Researcher: The target is an SRPBCC family protein from Bacteroidota, possibly just one domain of it.

Its sequence is: MTRKFLILSLFLLNAGPAGTQIPKPRATINRVQTDYQGKRVKARQLSVQSEIPMPVEEVWAKVQTPALLEFVAKGMIRFNPMDEGFPEKWEAGKTYSTRMRIWGVLPFGGIHYLKIEKIDESKYQIATHEWDNRAKIWKHEITLKDLGDGRTHYEDTIVIYGGGLTGLITRFARRFYIHRQKRWQIVAEEGID

The starting design is a 91-residue minibinder: MSKLFIVIRKREVSFFRRGKKVAQMPTSDFLEFADEVFDQVSELSEEAREAATRRAFRALVEQNAGNVTEPEEFDEEADDSPDSILLVIDV

Predicted structure:
């Protein structure tokens, strides 16, 4: 009851339809074990996948940029890079740091680190390792496949561990990667320029 | 207006103003609320999104103010507990 009243009040004050034409990506969550600081720990593996109506070479070029990350994250996470900031193109072997605002407005109380582990042109694969004071493990792989006819299969796979908060963090991550992939449809239609 | 501190734990979310717990609710209910707010505000401009989010959280706290079962004090200057997520919003 309370949630329905609150949501109805929002509609009355800020009428605006959600993007009903963007197909929903497919998401799955599996329980896995991984090593953290010499211990086997219970983690989650999240997979989110969809098809982008864009040639694979174009998707591959855009996914290698912080500008693409910021575009697809818009509305859920706003990044405020530290120090030298984000580069024009991700560099394998480099670690970046950033502050974050959740839903674009709520400061996250910590620094988020992002290391680019590998950029593999032959497999259309980017692997990263991210962490902060709550997400102890966030190992992320982006994998693209050429479907032909100017279409790309796009998959995010993320292994997440955050201690007793693993389930909570994974729930947020599921929504975040679904949001990112829905915004890829906008990229395909309009670009990010 | 003042800062609202939102402490998200595994099973309970607690809301604090001026160091005093002013509302509480189950974490599952809070996450459903957050999902619904996000779905409604995600395509708005940044300014409209911030305003709508503040209104939604203010209303949520008002609707759940009677749910506090025991008083709890919150040290606004203390470090975050590793078993919770802290969010802060002006309401």
């Amino acid at each position: 009851m309370t949630r329905k009243f609150l949501i109805l009040s929002l509609f009355l004050l800020n009428a605006g339809p959600a993007g009903t034409q963007i197909p929903k990506p497919r998401a799955t969550i599996n329980r896995v074990q991984t090593d953290y600081q010499g211990k086997r720990v219970k983690a989650r593996q999240l997979s989110v996948q969809s098809e982008i109506p864009m040639p694979v070479e174009e998707v591959w070029a855009k996914v290698q940029t912080p500008a693409l990350l910021e575009f697809v994250a818009k509305g859920m996470i706003r990044f405020n890079p530290m120090d030298e900031g984000f580069p024009e193109k991700w560099e394998a072997g480099k670690t970046y740091s950033t502050r974050m605002r959740i839903w674009g407005v709520l400061p996250f109380g910590g620094i988020h680190y992002l290391k680019i582990e590998k950029i593999d042109e032959s497999k259309y694969q980017i692997a990263t390792h991210e962490w902060d004071n709550r997400a102890k493990i966030w190992k992320h792989e982006i994998t693209l496949k050429d479907l032909g006819d100017g279409r790309t299969h796009y998959e995010d796979t993320i292994v997440i561990y955050g201690g007793g908060l693993t389930g909570l963090i994974t729930r947020f991550a599921r929504r975040f990667y679904i949001h990112r992939q829905k915004r890829w449809q906008i990229v395909a239609e309009e670009g990010i320029d | 207006m003042s800062k609202l501190f939102i402490v998200i734990r595994k099973r309970e979310v607690s809301f604090f103003r001026r160091g005093k717990k002013v509302a509480q609710m189950p974490t599952s209910d809070f996450l459903e609320f957050a999902d619904e707010v996000f779905d409604q505000v995600s395509e708005l401009s940044e300014e409209a999104r911030e305003a709508a989010t503040r209104r939604a959280f203010r209303a949520l706290v008002e609707q759940n103010a009677g749910n506090v079962t025991e008083p709890e004090e919150f040290d606004e200057e203390a470090d975050d507990s590793p078993d919770s997520i802290l969010l802060v919003i002006d309401v």

What is the site like?

Modeller: It combines hydrophobic residues, including the target's W103, V105 and L106, with basic ones such as R134, R171 and R175. The binder faces them with two helices, a loop and a strand. All structures and outcomes here are computed rather than measured, with each replacement judged by its predicted interface.

Researcher: What does A52W, in the binder's second helix, do in the first round?

Modeller: It ranks about level with the parent, meaning the best design so far, and is not kept. Alanine has no steady target contact, whereas tryptophan reaches the target's F11 and A15. Touching more hydrophobic surface evidently need not improve a design.

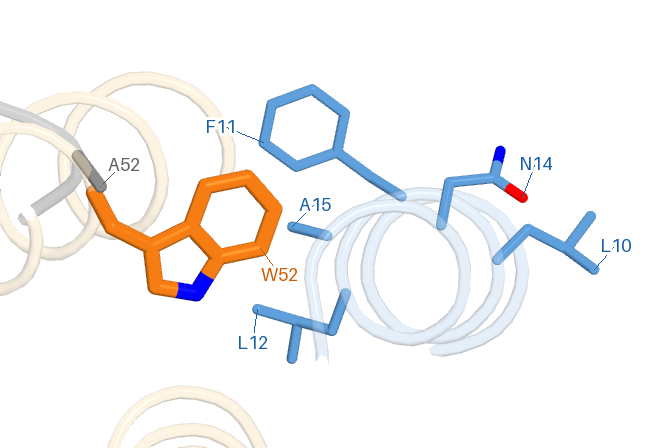
A52W near target F11 and A15, with the old side chain gray, the new one orange and target residues blue. Each close-up shows one of several predicted models, with close polar atoms joined by dashes; the text goes by what most predictions agree on, which may be fewer bonds.

Researcher: And F38E, in the first helix?

Modeller: It is far less likely to bind, by the model, and is dropped. The parent's phenylalanine rests against the target's M76, W103, R175 and H179. The variant cannot be placed reliably, so its contacts are unknown. A plausible reading is that this partly hydrophobic pocket cannot repay the cost of stripping water from a charged carboxylate.

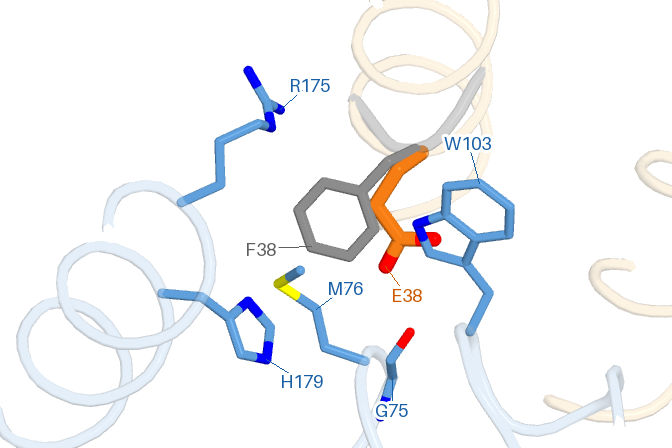
F38E laid onto the parent's pose, with target M76, W103, R175 and H179.

Researcher: How about E43D, in the loop between the helices?

Modeller: The ranking hardly moves, and the parent stays. Neither acid holds a steady contact with the target, so shortening the side chain probably has little to disturb.

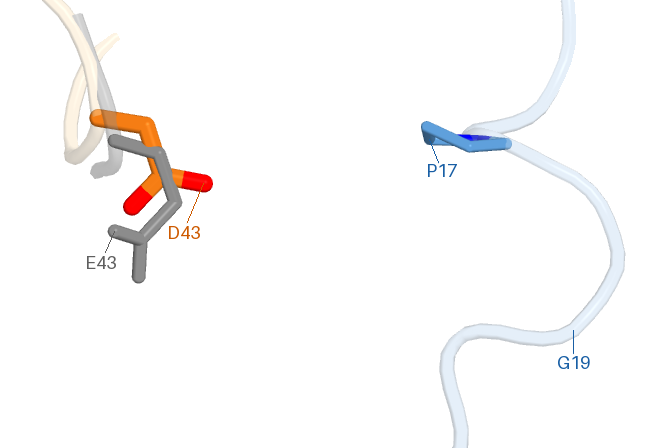
E43D with target P17 and G19.

Researcher: E36D shortens an acid in the first helix. What follows?

Modeller: It comes out about even and is set aside. Glutamate forms a salt bridge with target R3 and lies against I7, while aspartate only grazes I7. A new bridge appears between binder E43 and target R183, which may compensate, or the original bridge may matter little.

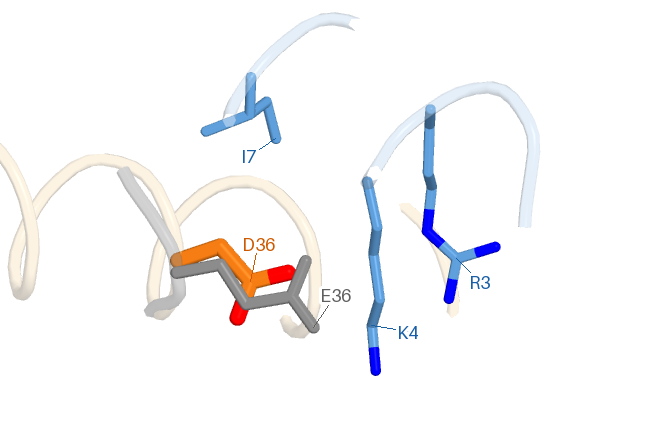
E36D beside target R3, K4 and I7.

Researcher: What about I89Y, in the fourth strand?

Modeller: The prediction is essentially unchanged, so isoleucine stays. Both side chains meet target L106. Elsewhere, binder F30 gains contact with target W103 and binder L87 with target I102, while binder F38 loses target M76. There seems to be room for a ring, but no net reward.

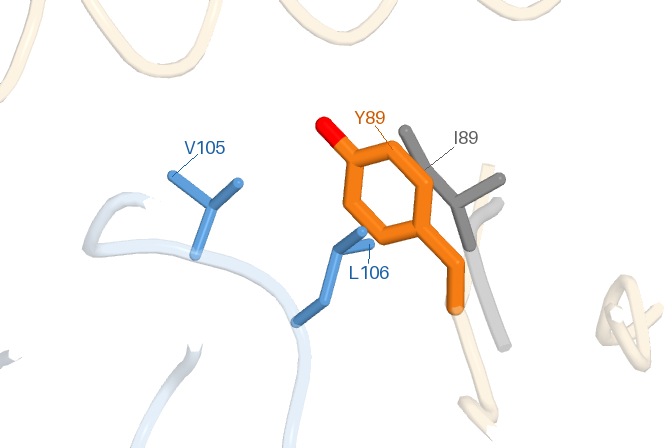
I89Y next to target V105 and L106.

Researcher: How does T53V, in the second helix, fare?

Modeller: It comes out far ahead in the prediction and becomes the parent. Threonine only brushes target V105, whereas valine sits against both W103 and V105. The two side chains have nearly the same branched shape, but valine carries a methyl in place of the hydroxyl. The likely benefit is a nonpolar match to this patch, with no polar group to pull out of water.

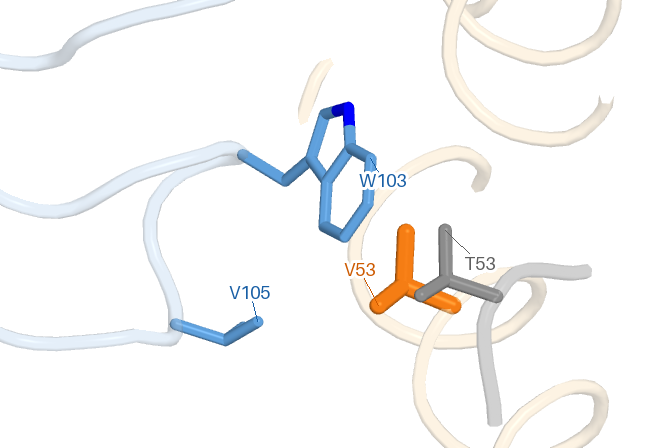
T53V with target W103 and V105.

Researcher: On that parent, what does D35W do in the first helix?

Modeller: It ranks far worse and is discarded. Aspartate forms salt bridges with target R171 and R175. Tryptophan lies against W103 and R175 but cannot pair with their charge or polar groups in the same way. The binder also shifts: its A34 gains target W103, its V37 loses that residue, and its F38 loses target I102 and F172. Both the missing charge and the added bulk could be responsible.

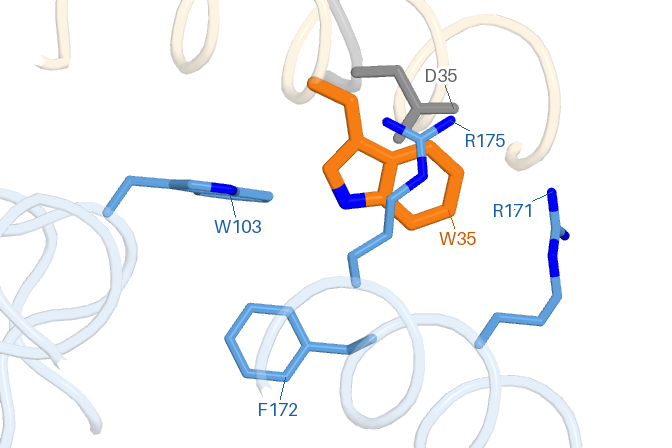
D35W among target W103, R171, F172 and R175.

Researcher: And V53A, back in the second helix?

Modeller: That is computed to be strongly unfavorable, so valine remains. Alanine gives up the contact with target W103 and only skims F11 and V105. The pose moves, with binder V37 trading target W103 for F11 and binder F38 losing target M76 and I102. New contacts, such as binder I8 with target L168, do not rescue it. Taken with threonine, this suggests that position 53 needs both nonpolar character and enough bulk.

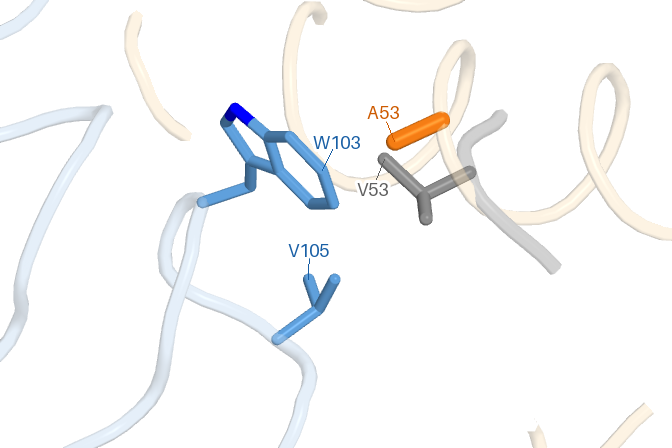
V53A with target W103 and V105.

Researcher: What happens with E36V in the first helix?

Modeller: It roughly ties with the parent and is not carried forward. In this parent the glutamate has no steady partner, and valine picks up target L8. With aspartate also neutral earlier, the position looks permissive.

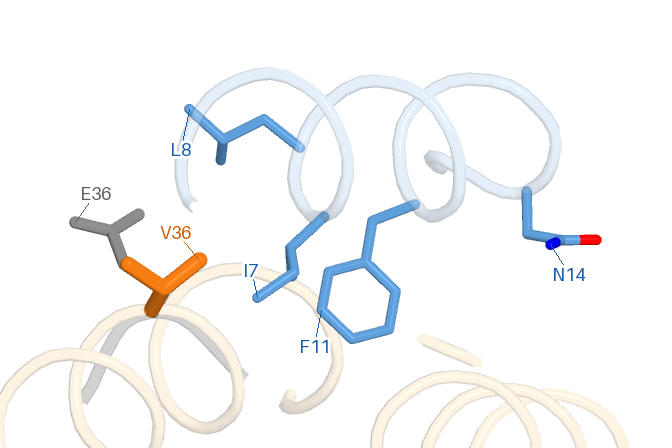
E36V near target I7, L8 and F11.

Researcher: What does the round with F38M show?

Modeller: The variant is about as likely to bind, by the model, and the parent is retained. Phenylalanine here touches the target's M76, I102, W103, F172 and R175. Methionine keeps M76, W103 and R175, while binder Q63 gains target I7. An aromatic ring appears dispensable, since a flexible, uncharged side chain can stand in.

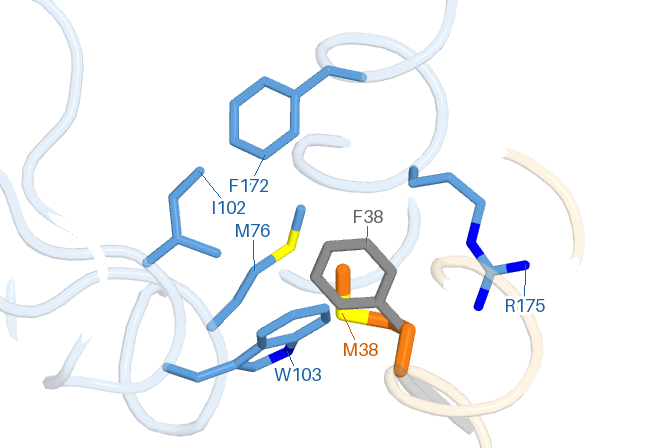
F38M among target M76, I102, W103, F172 and R175.

Researcher: And L87M, in the fourth strand?

Modeller: It makes no appreciable difference to the ranking, so leucine stays. Either residue leans on target L106, consistent with similarly sized hydrophobic side chains doing the same job.

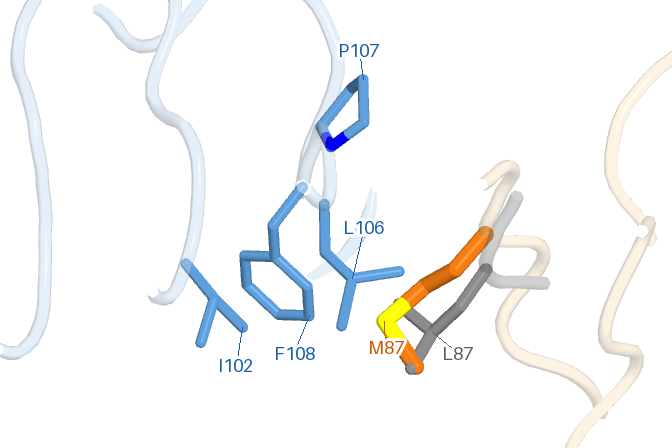
L87M near target I102, L106, P107 and F108.

Researcher: How does D80Q, in the loop before that strand, compare?

Modeller: It comes out level and is not adopted. Aspartate lies against target R134 and forms a salt bridge with it, while glutamine scarcely reaches it. Neighboring binder D79 gains a backbone hydrogen bond to that arginine, which may offset the loss.

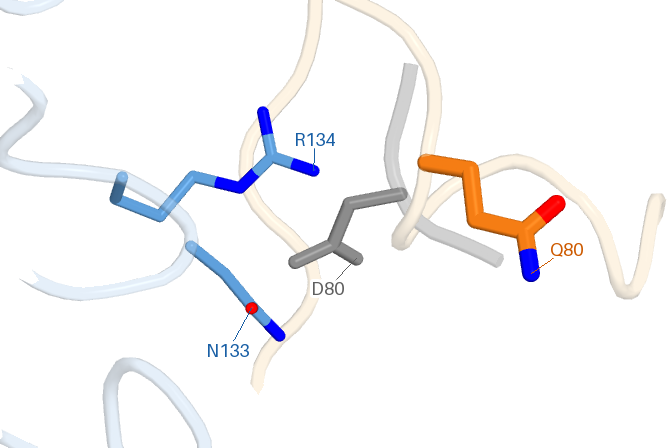
D80Q beside target N133 and R134.

Researcher: What if the replacement is D80E?

Modeller: That is computed to be neutral, leaving the parent in place. Glutamate preserves the salt bridge to target R134, so the loop and the flexible arginine apparently accommodate a longer acid.

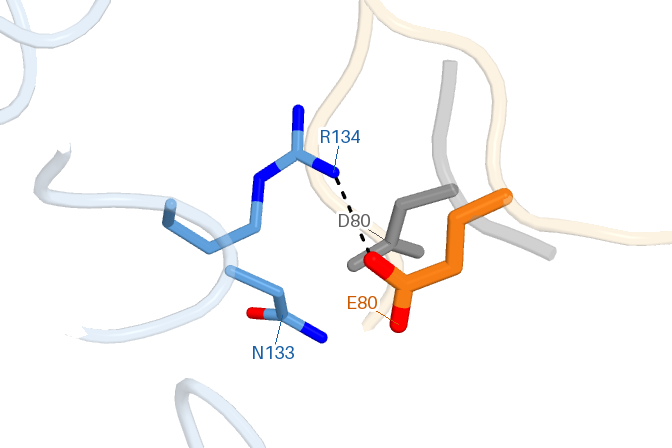
D80E beside target N133 and R134.

Researcher: And the same lengthening in the first helix, D39E?

Modeller: It ranks about the same, and aspartate is kept. Both acids pair with target R175, so the exact reach seems unimportant. Because both are negative, this round cannot tell us whether the charge is needed.

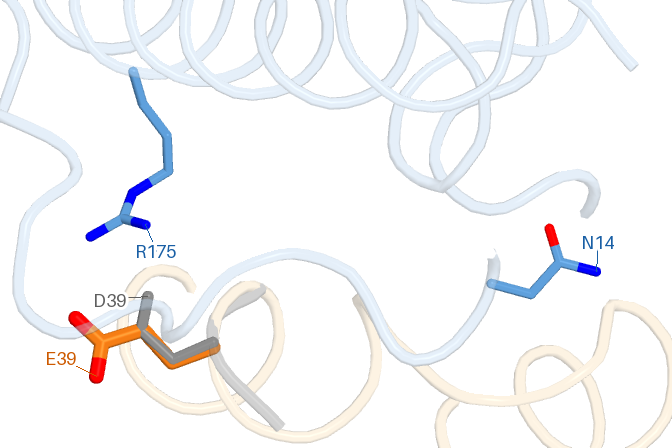
D39E with target N14 and R175.

Researcher: Returning to the loop, what about D80N?

Modeller: It comes out neither ahead nor behind, so the parent stands. Asparagine exchanges the salt bridge with target R134 for a hydrogen bond. Together with glutamine and glutamate, it suggests that position 80 accepts various polar residues, charged or not.

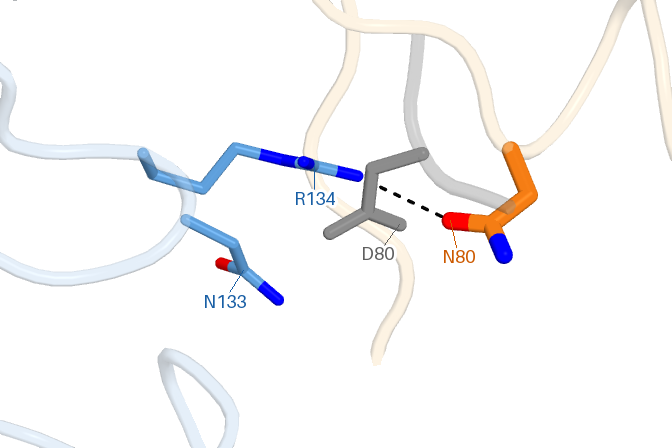
D80N beside target N133 and R134.

Researcher: What comes of E62D, in the second helix?

Modeller: The prediction holds steady, and the replacement is left out. Neither residue engages the target consistently, and the charge is unchanged, which probably explains the indifference.

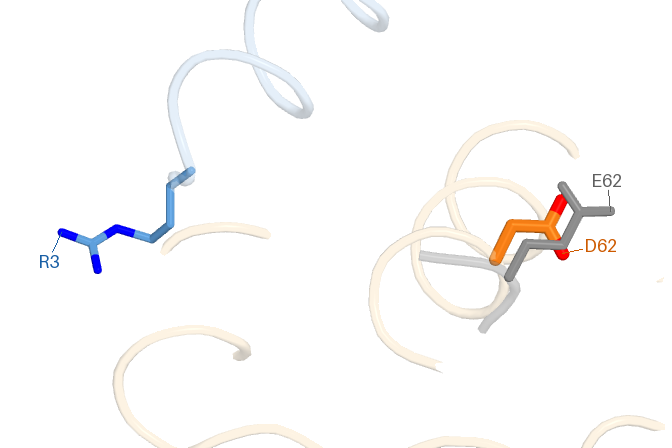
E62D with target R3.

Researcher: And F38Q, in the first helix?

Modeller: It ranks better and is carried forward. Glutamine gives up phenylalanine's contacts with target I102, F172 and R175, but stays against M76 and W103 and adds hydrogen bonds to W103 and H179. Binder E32 also gains a salt bridge with target K4. The pocket's tryptophan and histidine have polar ring nitrogens, so a neutral amide may satisfy them without the cost of burying a charge. That would fit methionine merely matching phenylalanine, and glutamate faring far worse despite a shape much like glutamine's.

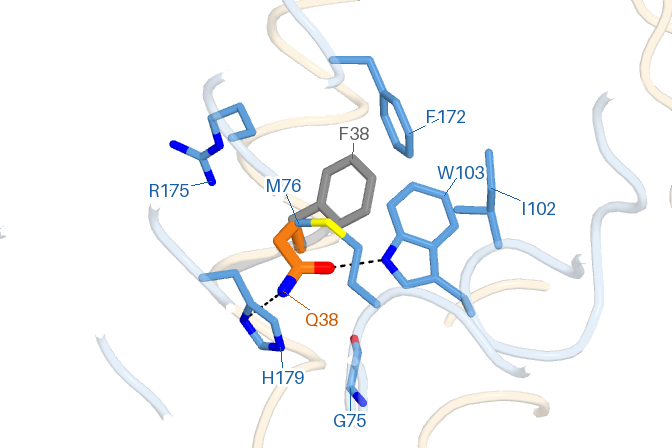
F38Q among target M76, I102, W103, F172, R175 and H179.

Researcher: Which design is best overall?

Modeller: The one carrying F38Q/T53V, which ranks far better than the start and has a confidently predicted interface.

Its sequence is: MSKLFIVIRKREVSFFRRGKKVAQMPTSDFLEFADEVQDQVSELSEEAREAAVRRAFRALVEQNAGNVTEPEEFDEEADDSPDSILLVIDV

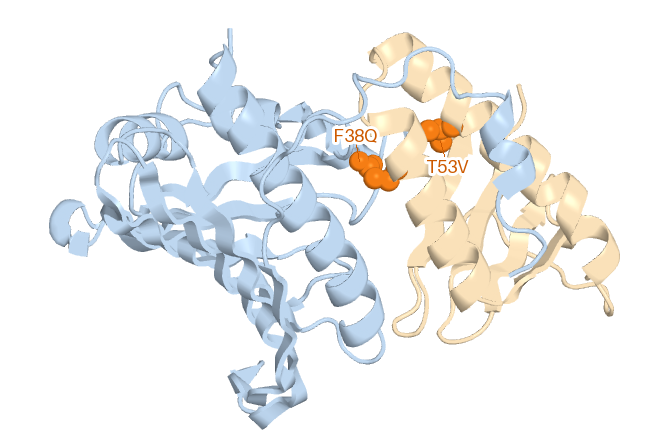
The final complex, with the target pale blue, the binder pale orange and the side chains changed by F38Q/T53V as orange spheres.

Researcher: So what does this target want from a binder?

Modeller: The predictions favor a close fit around the target's W103 and V105. Binder position 53 does best with valine, a nonpolar side chain large enough to reach both. Position 38 favors an uncharged residue that can lie against target M76 and W103, and the best of those tried is glutamine, which also hydrogen-bonds to W103 and H179. At position 35, the predictions support keeping aspartate opposite target R171 and R175, although tryptophan is the only alternative tried.

Around that center, the modelled interface has hydrophobic binder residues at 57, 87 and 89 covering target L106, an acid at 39 facing target R175, and a polar residue at 80 by target R134. The replacements tried at 39, 80, 87 and 89 change little, as do those at 36, 43, 52 and 62, so an extra contact alone is a poor guide. What the predictions disfavor is a hydroxyl or too little bulk at 53, a negative charge at 38, and a large aromatic in place of the acid at 35.